# Mutating an antibody Fv against a response regulator

The target is a two-component system response regulator from Anaerolineae.

Target sequence: MVHDMAPVKPISVLYIEDNFINVRLVRRMLRQTTYEVAWAESVQAGIDAALDEHPDIFILDMHIPEVSGYDALKLIKEDDALKRIPVIVLTADPSEILREKCVALGVDDYQFKPVSRQRLLQSLNQISKKRA

Starting Fv, with VH and VL each numbered sequentially: VH: EVQLVESGGGLVQPGGSLRLSCAASGFSISNREMHWVRQAPGKGLEWVAVINLKEGTIAYADSVKGRFTISADTSKNTAYLQMNSLRAEDTAVYYCARKRPGYPGGFAYWGQGTLVTVSS VL: DIQMTQSPSSLSASVGDRVTITCRASQDASYPLAWYQQKPGKAPKLLIYSIEALASGVPSRFSGSGSGTDFTLTISSLQPEDFATYYCQQGRSLPTTFGQGTKVEIK

Computed backbone of the complex, before any changes:
Amino acid sequence: MVHDMAPVKPISVLYIEDNFINVRLVRRMLRQTTYEVAWAESVQAGIDAALDEHPDIFILDMHIPEVSGYDALKLIKEDDALKRIPVIVLTADPSEILREKCVALGVDDYQFKPVSRQRLLQSLNQISKKRA
Amino acid sequence: EVQLVESGGGLVQPGGSLRLSCAASGFSISNREMHWVRQAPGKGLEWVAVINLKEGTIAYADSVKGRFTISADTSKNTAYLQMNSLRAEDTAVYYCARKRPGYPGGFAYWGQGTLVTVSS
Amino acid sequence: DIQMTQSPSSLSASVGDRVTITCRASQDASYPLAWYQQKPGKAPKLLIYSIEALASGVPSRFSGSGSGTDFTLTISSLQPEDFATYYCQQGRSLPTTFGQGTKVEIK
């Protein structure tokens, strides 16, 4: 007997990224999944959006003009309303020092660009399972 | 839940005035843009005005500039559109509308509208 | 100002048909391009933002595409609830402007 289930509720992902092309690529990777991608083009816009509508997951680019992605991560982890939201870092920067600093702040995943659909979905699915 | 409710529409003669209200709930207007959009009967959508309370910016469509004034009262979580020197072509349903943070490019939230009729 | 021109102004279609509506901007409208559905007596409902992203709760039969000045809304298999008027909107610059609308009617 097939279960008579309501439609699956979308999982909200807030992508903090200044480049629309990168956002478009991630949105296309996640088409026809349960993930709904919101976008903020600056760190402050991202914090404001998250405080207005609490996302289920952050995706954070490390290279955002004016405010580093590391500083954005610190702001998220220091905010009582936001600190428990899982964070996936995406970066083109191969720095091991930066990676170690992000891991010390408790990021849930750290991925190098270019990101594959398979790798991103594996991470999102693992994070979503833990929260279920 | 986010909700926008317009009020203050009615029948008015040309040259008259009306003040529209947009009461917001489920969010604070103090950090956000609030827009007015109108639709004449049987016609398309026309943007009218914006107030951005975070940045303190205001802009108007050319068709209403100098006659309409947008404002807000954050203590009442309400935006206003003061419409003066009304003309027949101002006859429309007036909506307030808001973008959803994190979803740039469109108005995710609309009120149900209030009808303004400018007729002799 | 950026002017938005929709075509067609109206069309007749049957349930199950693929429907395509186009919108042309007078100059580059970039990524803040949205599509709305409006039924008589109701406020517009956001369908698509950022050219191709589905708004919350919008069925996957709706899709958007385009770049620069040329944009398309597609309904892959028209449903009874899809008979409405559709508008595009550019959000690139003030005044934000809408297309004239496309009325989708039952054949």

All structures and outcomes here are computed predictions, and real binding may differ.

## Round 1: VH R32W, R100Y and P104I

What affinity change is expected from these mutations? None to speak of.

In CDR-H3, VH R100 trades its salt bridge with target E53 for tyrosine packing around target W39, while VH 104 moves from W39 to target P10. In CDR-H1, VH W32 covers target D48, A49 and D52. The pose is different but no better, so the starting design remains the reference, the best design so far.

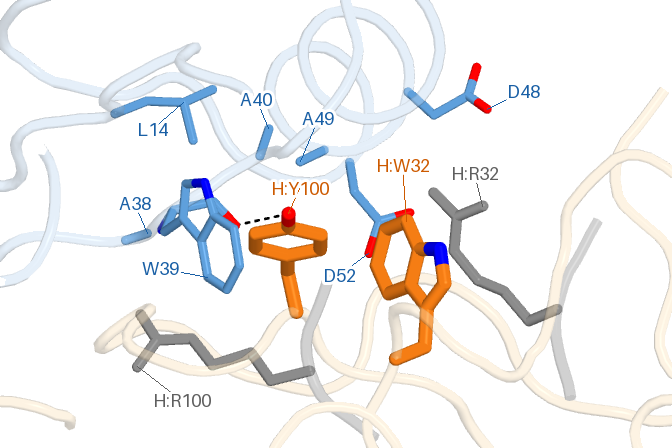
VH R100Y and R32W near target W39, D48 and D52, with old side chains gray, new ones orange and target residues blue. Each close-up shows one of several predicted models, with close polar atoms joined by dashes; the text goes by what most predictions agree on, which may be fewer bonds.

## Round 2: VH F27L and G102S

Would this variant bind less well than the reference? Yes, it is predicted to.

VH F27 only grazes target D52, whereas VH G102 in CDR-H3 hydrogen-bonds to target W39, backbone to backbone. The variant has no reliable pose. A side chain may crowd that close approach, though neither mutation is tested alone.

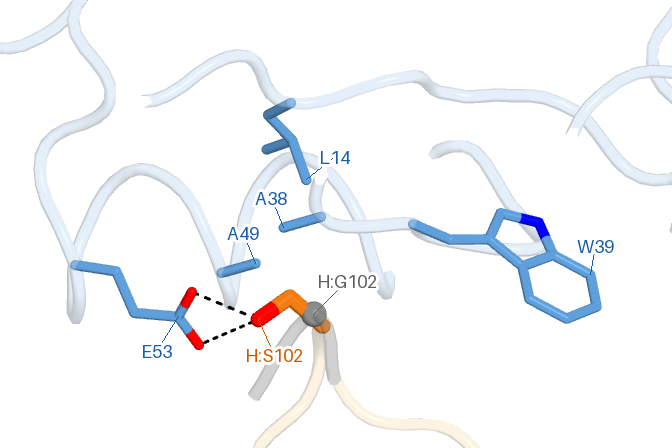
VH G102S beside target A38 and W39.

## Round 3: VH Y103F and VL T96I

Would these mutations improve the binder? Probably, yes: predicted binding improves, and both join the reference.

Without its hydroxyl, VH 103 loses a hydrogen bond to target E36, but the ring now lies against V37 as well as E36 and A38. This target strand may favor packing over the polar bond. VL 96, in CDR-L3, makes no lasting contact either way, yet could contribute indirectly.

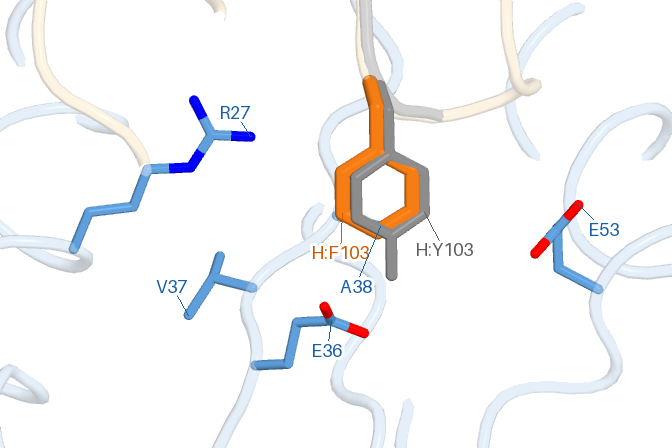
VH Y103F along target E36, V37 and A38.

## Round 4: VH R32G and F103L

How should these mutations affect complex formation? It is predicted to be strongly disfavored.

In the reference, VH R32 forms a salt bridge with target D52 and a hydrogen bond to the D48 backbone. Glycine removes that side chain, while leucine replaces the flat ring lying along the target strand. Either loss could explain why no convincing complex emerges.

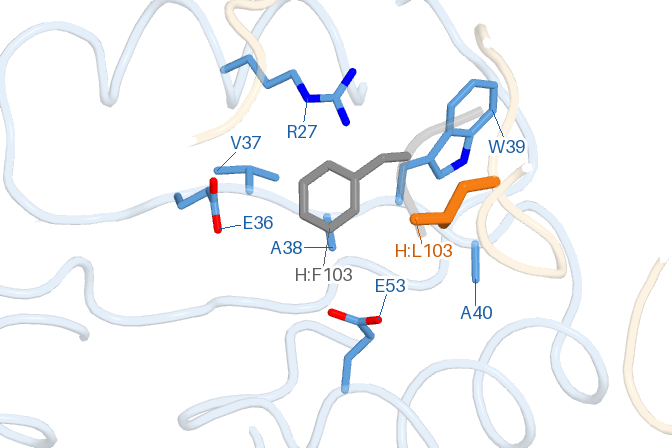
VH F103L, overlaid on the earlier pose, near target E36, V37 and A38.

## Round 5: VH K54Y and VL I51Y

Do these tyrosines damage binding? They do; predicted binding suffers badly.

VH K54 in CDR-H2 pairs with target D48 through a charge that tyrosine lacks. VL I51 in CDR-L2 only brushes target R24, and a ring may fit poorly there. With the variant's placement uncertain, both explanations are tentative.

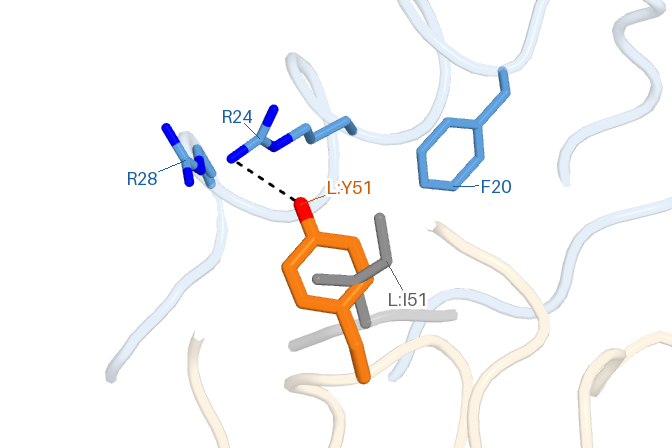
VL I51Y near target F20, R24 and R28.

## Round 6: VL Y49K and S56R

What is the expected change in affinity? A large decrease.

Framework residue VL Y49 rests against target R27, and VL S56 scarcely reaches target E36. The variant finds no dependable pose, perhaps because it brings positive charge toward an arginine-rich target helix.

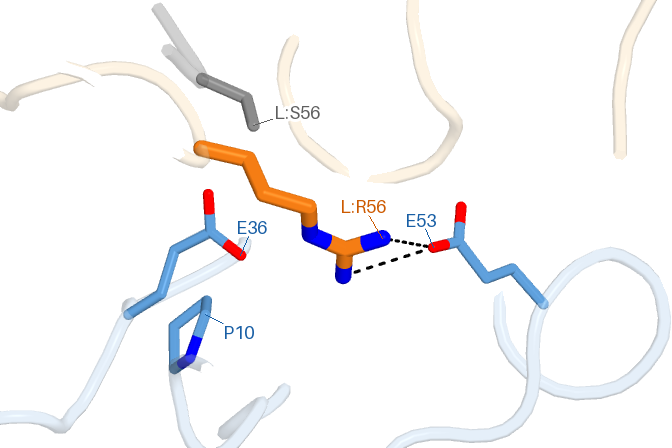
VL S56R near target P10, E36 and E53.

## Round 7: VH R32L, VH P101S and VL A29V

Would this variant bind less well than the reference? No, it is predicted to bind better, and all three mutations carry forward.

VH S101 keeps proline's packing against target A49 and D52 and adds a hydrogen bond to D52. That may offset the salt bridge lost at VH 32, where leucine simply leans on D52. VL V29 has no stable target contact, and the credit cannot be divided.

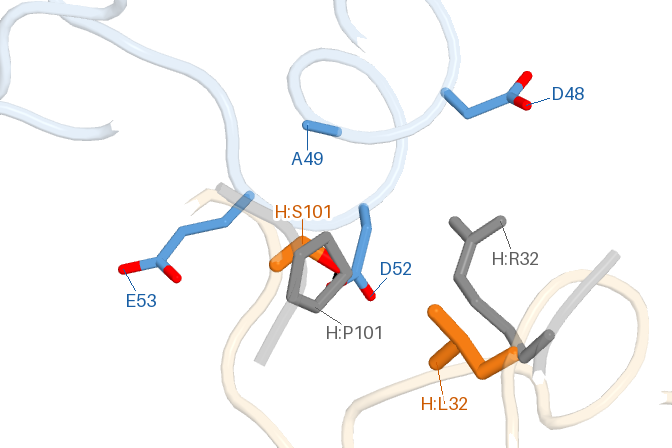
VH P101S and R32L beside target A49, D52 and E53.

## Round 8: VH S28T and K99E

Would these mutations make a better binder? Probably not; it looks worse in the prediction.

Neither position holds a target contact before or after, so contacts do not explain the result. Possibly a charge reversal in CDR-H3 is unwelcome near the acidic target helix.

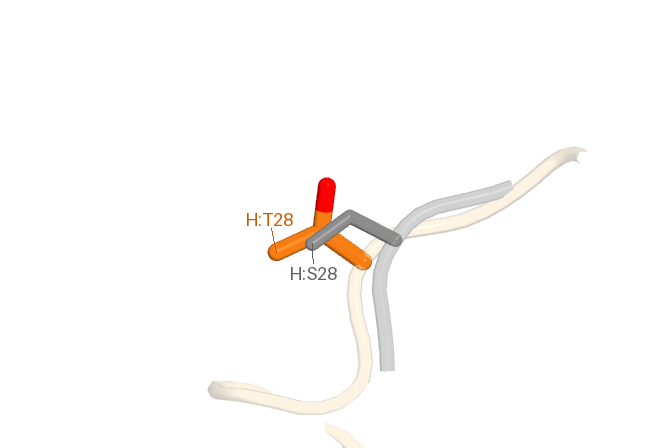
VH S28T, with no target residue close enough to draw.

## Round 9: VH L32S and A108H

What happens to complex formation? It is predicted to be favored, and this variant becomes the reference.

VH S32 replaces leucine's packing with a hydrogen bond to target D52, a natural match of hydroxyl and carboxylate. The pose shifts: VH N31 settles against target L51 and D52, and VH K54 against D48, while VL Y49 loses its packing with target R27. VH H108 makes no persistent contact, but may influence the shift.

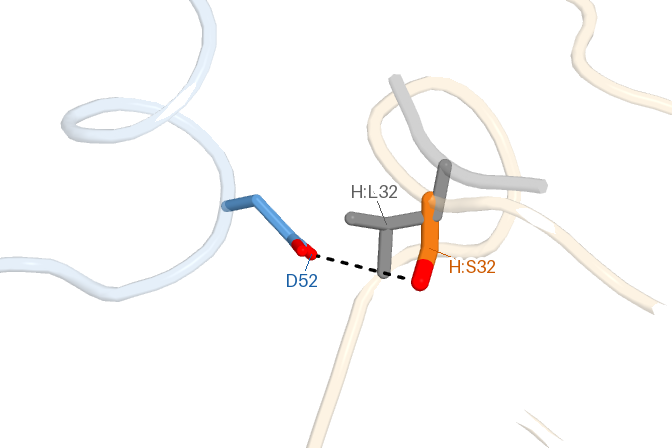
VH L32S beside target D52, with the old binder overlaid on the new pose.

## Round 10: VH P104L and VL S56N

Does this pair harm binding? Yes, modelled binding suffers severely.

VH P104 sits against target W39, but leucine meets target P10 in a different pose, where VL N56 hydrogen-bonds to the target L51 backbone. Isoleucine also moved to P10 in round 1, without a net penalty, so proline may help set the pose without being indispensable.

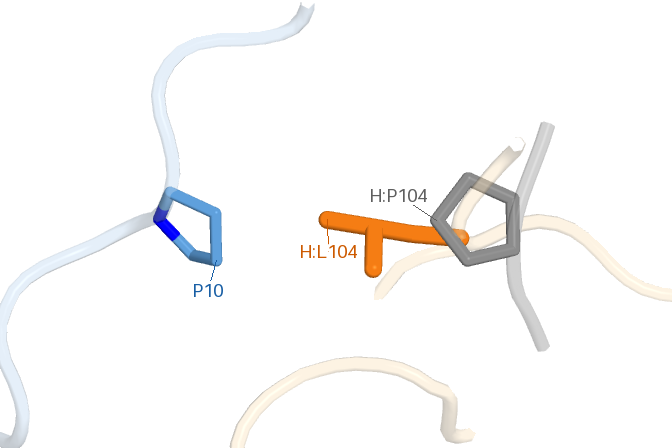
VH P104L near target P10, with the old binder overlaid on the new pose.

## Round 11: VH S32L and G102D

How is affinity expected to change? It falls sharply.

Leucine removes the hydroxyl bonding to target D52. Aspartate adds bulk and charge where the VH G102 backbone bonds to target R27 and W39, and no clear pose remains. Since VH L32 was tolerated earlier, suspicion falls mainly on losing glycine.

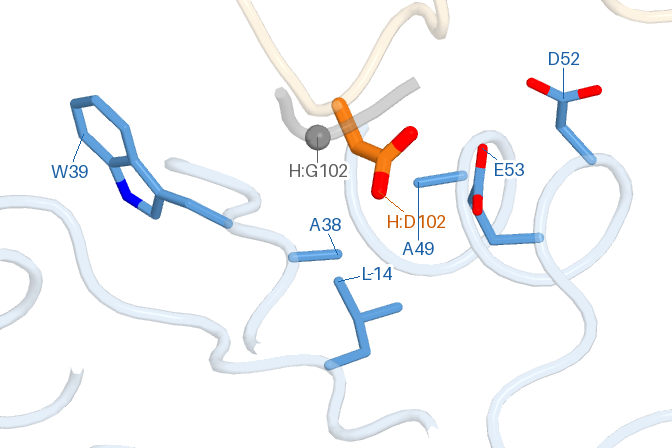
VH G102D, overlaid on the earlier pose, near target W39 and E53.

## Round 12: VH K99E, VL S30D and VL I96V

Would this variant bind less well than the reference? Yes, according to the prediction.

None of these positions steadily touches the target, yet VH N31 and S32 lose their hold on target D52, and new contacts elsewhere apparently do not compensate. As in round 8, added negative charge may be responsible.

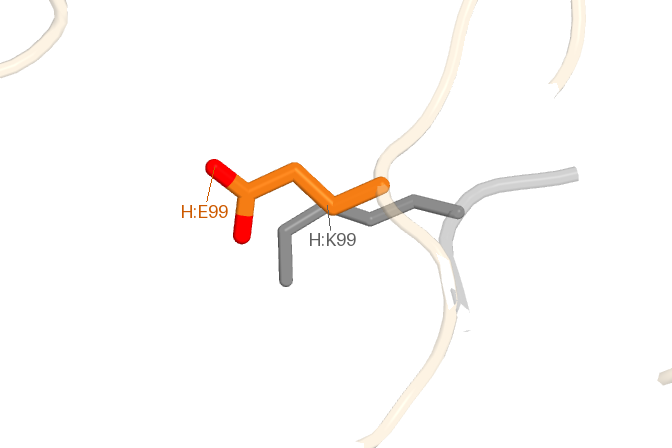
VH K99E, with no target residue within drawing range.

## Round 13: VH S28T, VH I58T and VL P32L

Would these mutations help? Probably not; computed binding is weaker.

VH S28 loses a glancing contact with target D52, and the other two positions have no regular target partner. VH N31 and S32 again disengage, suggesting an indirect effect on loop position.

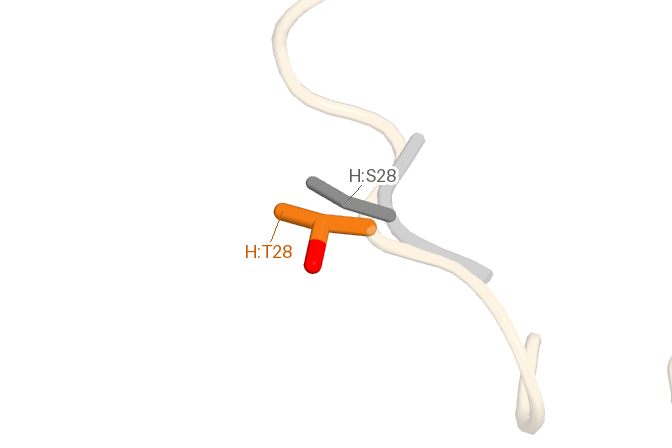
VH S28T, with the old binder overlaid on the new pose and no target residue nearby.

## Round 14: VL Y49M and S50Y

How does complex formation fare? It is predicted to be heavily disfavored.

VL S50 nestles against target F20 and hydrogen-bonds to R27, in a space that may be too tight for tyrosine. The Fv docks differently, with VL Y50 at target K9 and E53, and VL M49 at target E53 and H54.

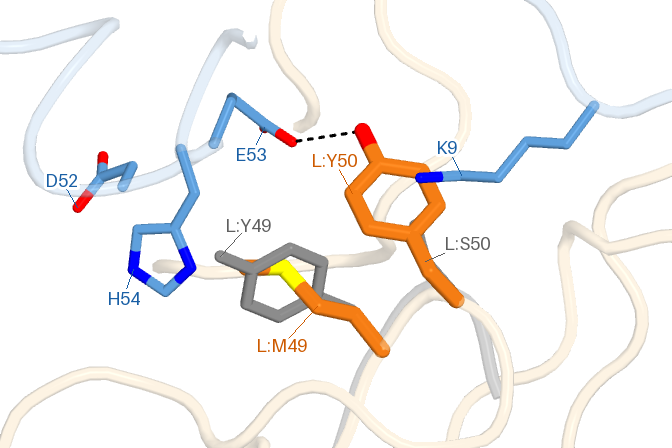
VL Y49M and S50Y near target K9, E53 and H54, with the old binder overlaid on the new pose.

## Round 15: VL Y31M and E52D

Do these mutations damage binding? They do; predicted binding weakens.

VL Y31 in CDR-L1 spans target F20 and W39, whereas methionine keeps only F20. VL E52 lies along target R24 and forms a salt bridge with R28; the shorter aspartate pairs with R24 instead. Lost aromatic surface and lost reach could both matter.

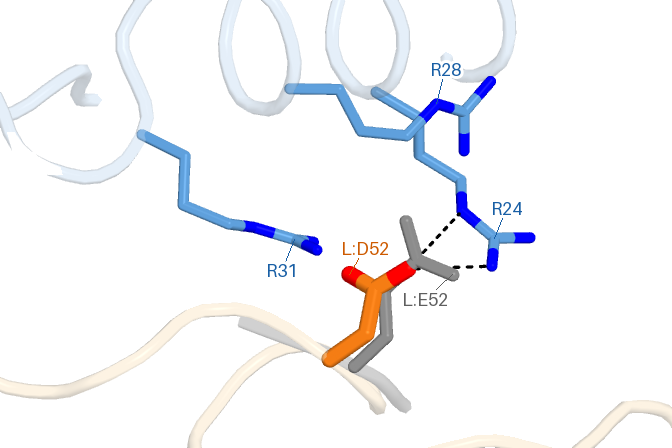
VL E52D among target R24, R28 and R31.

## Round 16: VH S28T and E33K

What is the expected effect on affinity? A decrease.

Neither new CDR-H1 side chain engages the target, but neighboring VH N31 and S32 lose their contacts with target D52. The loop may be disturbed, though VH S28T is never tested alone and cannot be singled out.

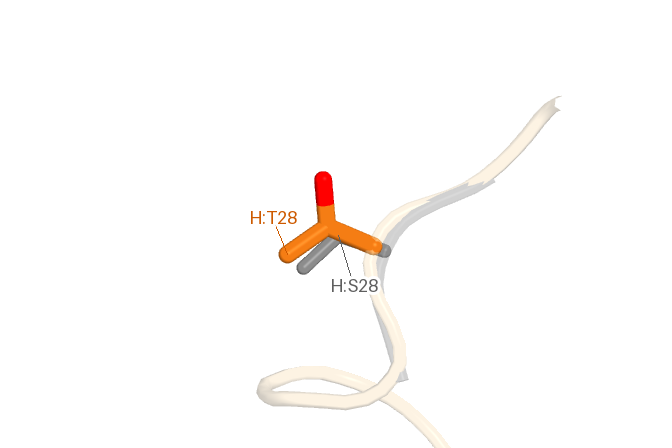
VH S28T, with the old binder placed on the new pose and no target residue in range.

## What the predictions favor

The best design comes from round 9. It carries VH R32S, P101S, Y103F and A108H with VL A29V and T96I, and is predicted to bind far better than the start, with moderate confidence in its interface.

Final sequence: VH: EVQLVESGGGLVQPGGSLRLSCAASGFSISNSEMHWVRQAPGKGLEWVAVINLKEGTIAYADSVKGRFTISADTSKNTAYLQMNSLRAEDTAVYYCARKRSGFPGGFHYWGQGTLVTVSS VL: DIQMTQSPSSLSASVGDRVTITCRASQDVSYPLAWYQQKPGKAPKLLIYSIEALASGVPSRFSGSGSGTDFTLTISSLQPEDFATYYCQQGRSLPITFGQGTKVEIK

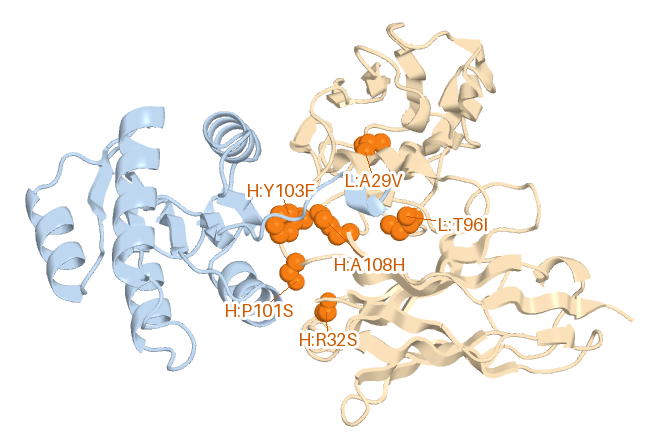
The final complex, with the target pale blue, the binder pale orange and mutated side chains as orange spheres.

Along the target's E36–W39 strand, the predictions favor glycine at VH 102 for backbone pairing, phenylalanine at VH 103 and proline at VH 104. At the acidic helix, they favor serines at VH 32 and 101 bonding to target D52, supported by VH N31 and the positive VH K54, R98 and R100. Around target F20 and the arginine-rich helix, they favor aromatic VL Y31, small polar VL S50 and long acidic VL E52.

The warnings come from combined mutations, so they are less certain. The predictions argue against a side chain at VH 102, bulk at VL 50, losing the rings at VH 103 or VL 31, bringing like charges toward either helix, and changes that pull CDR-H1 away from target D52.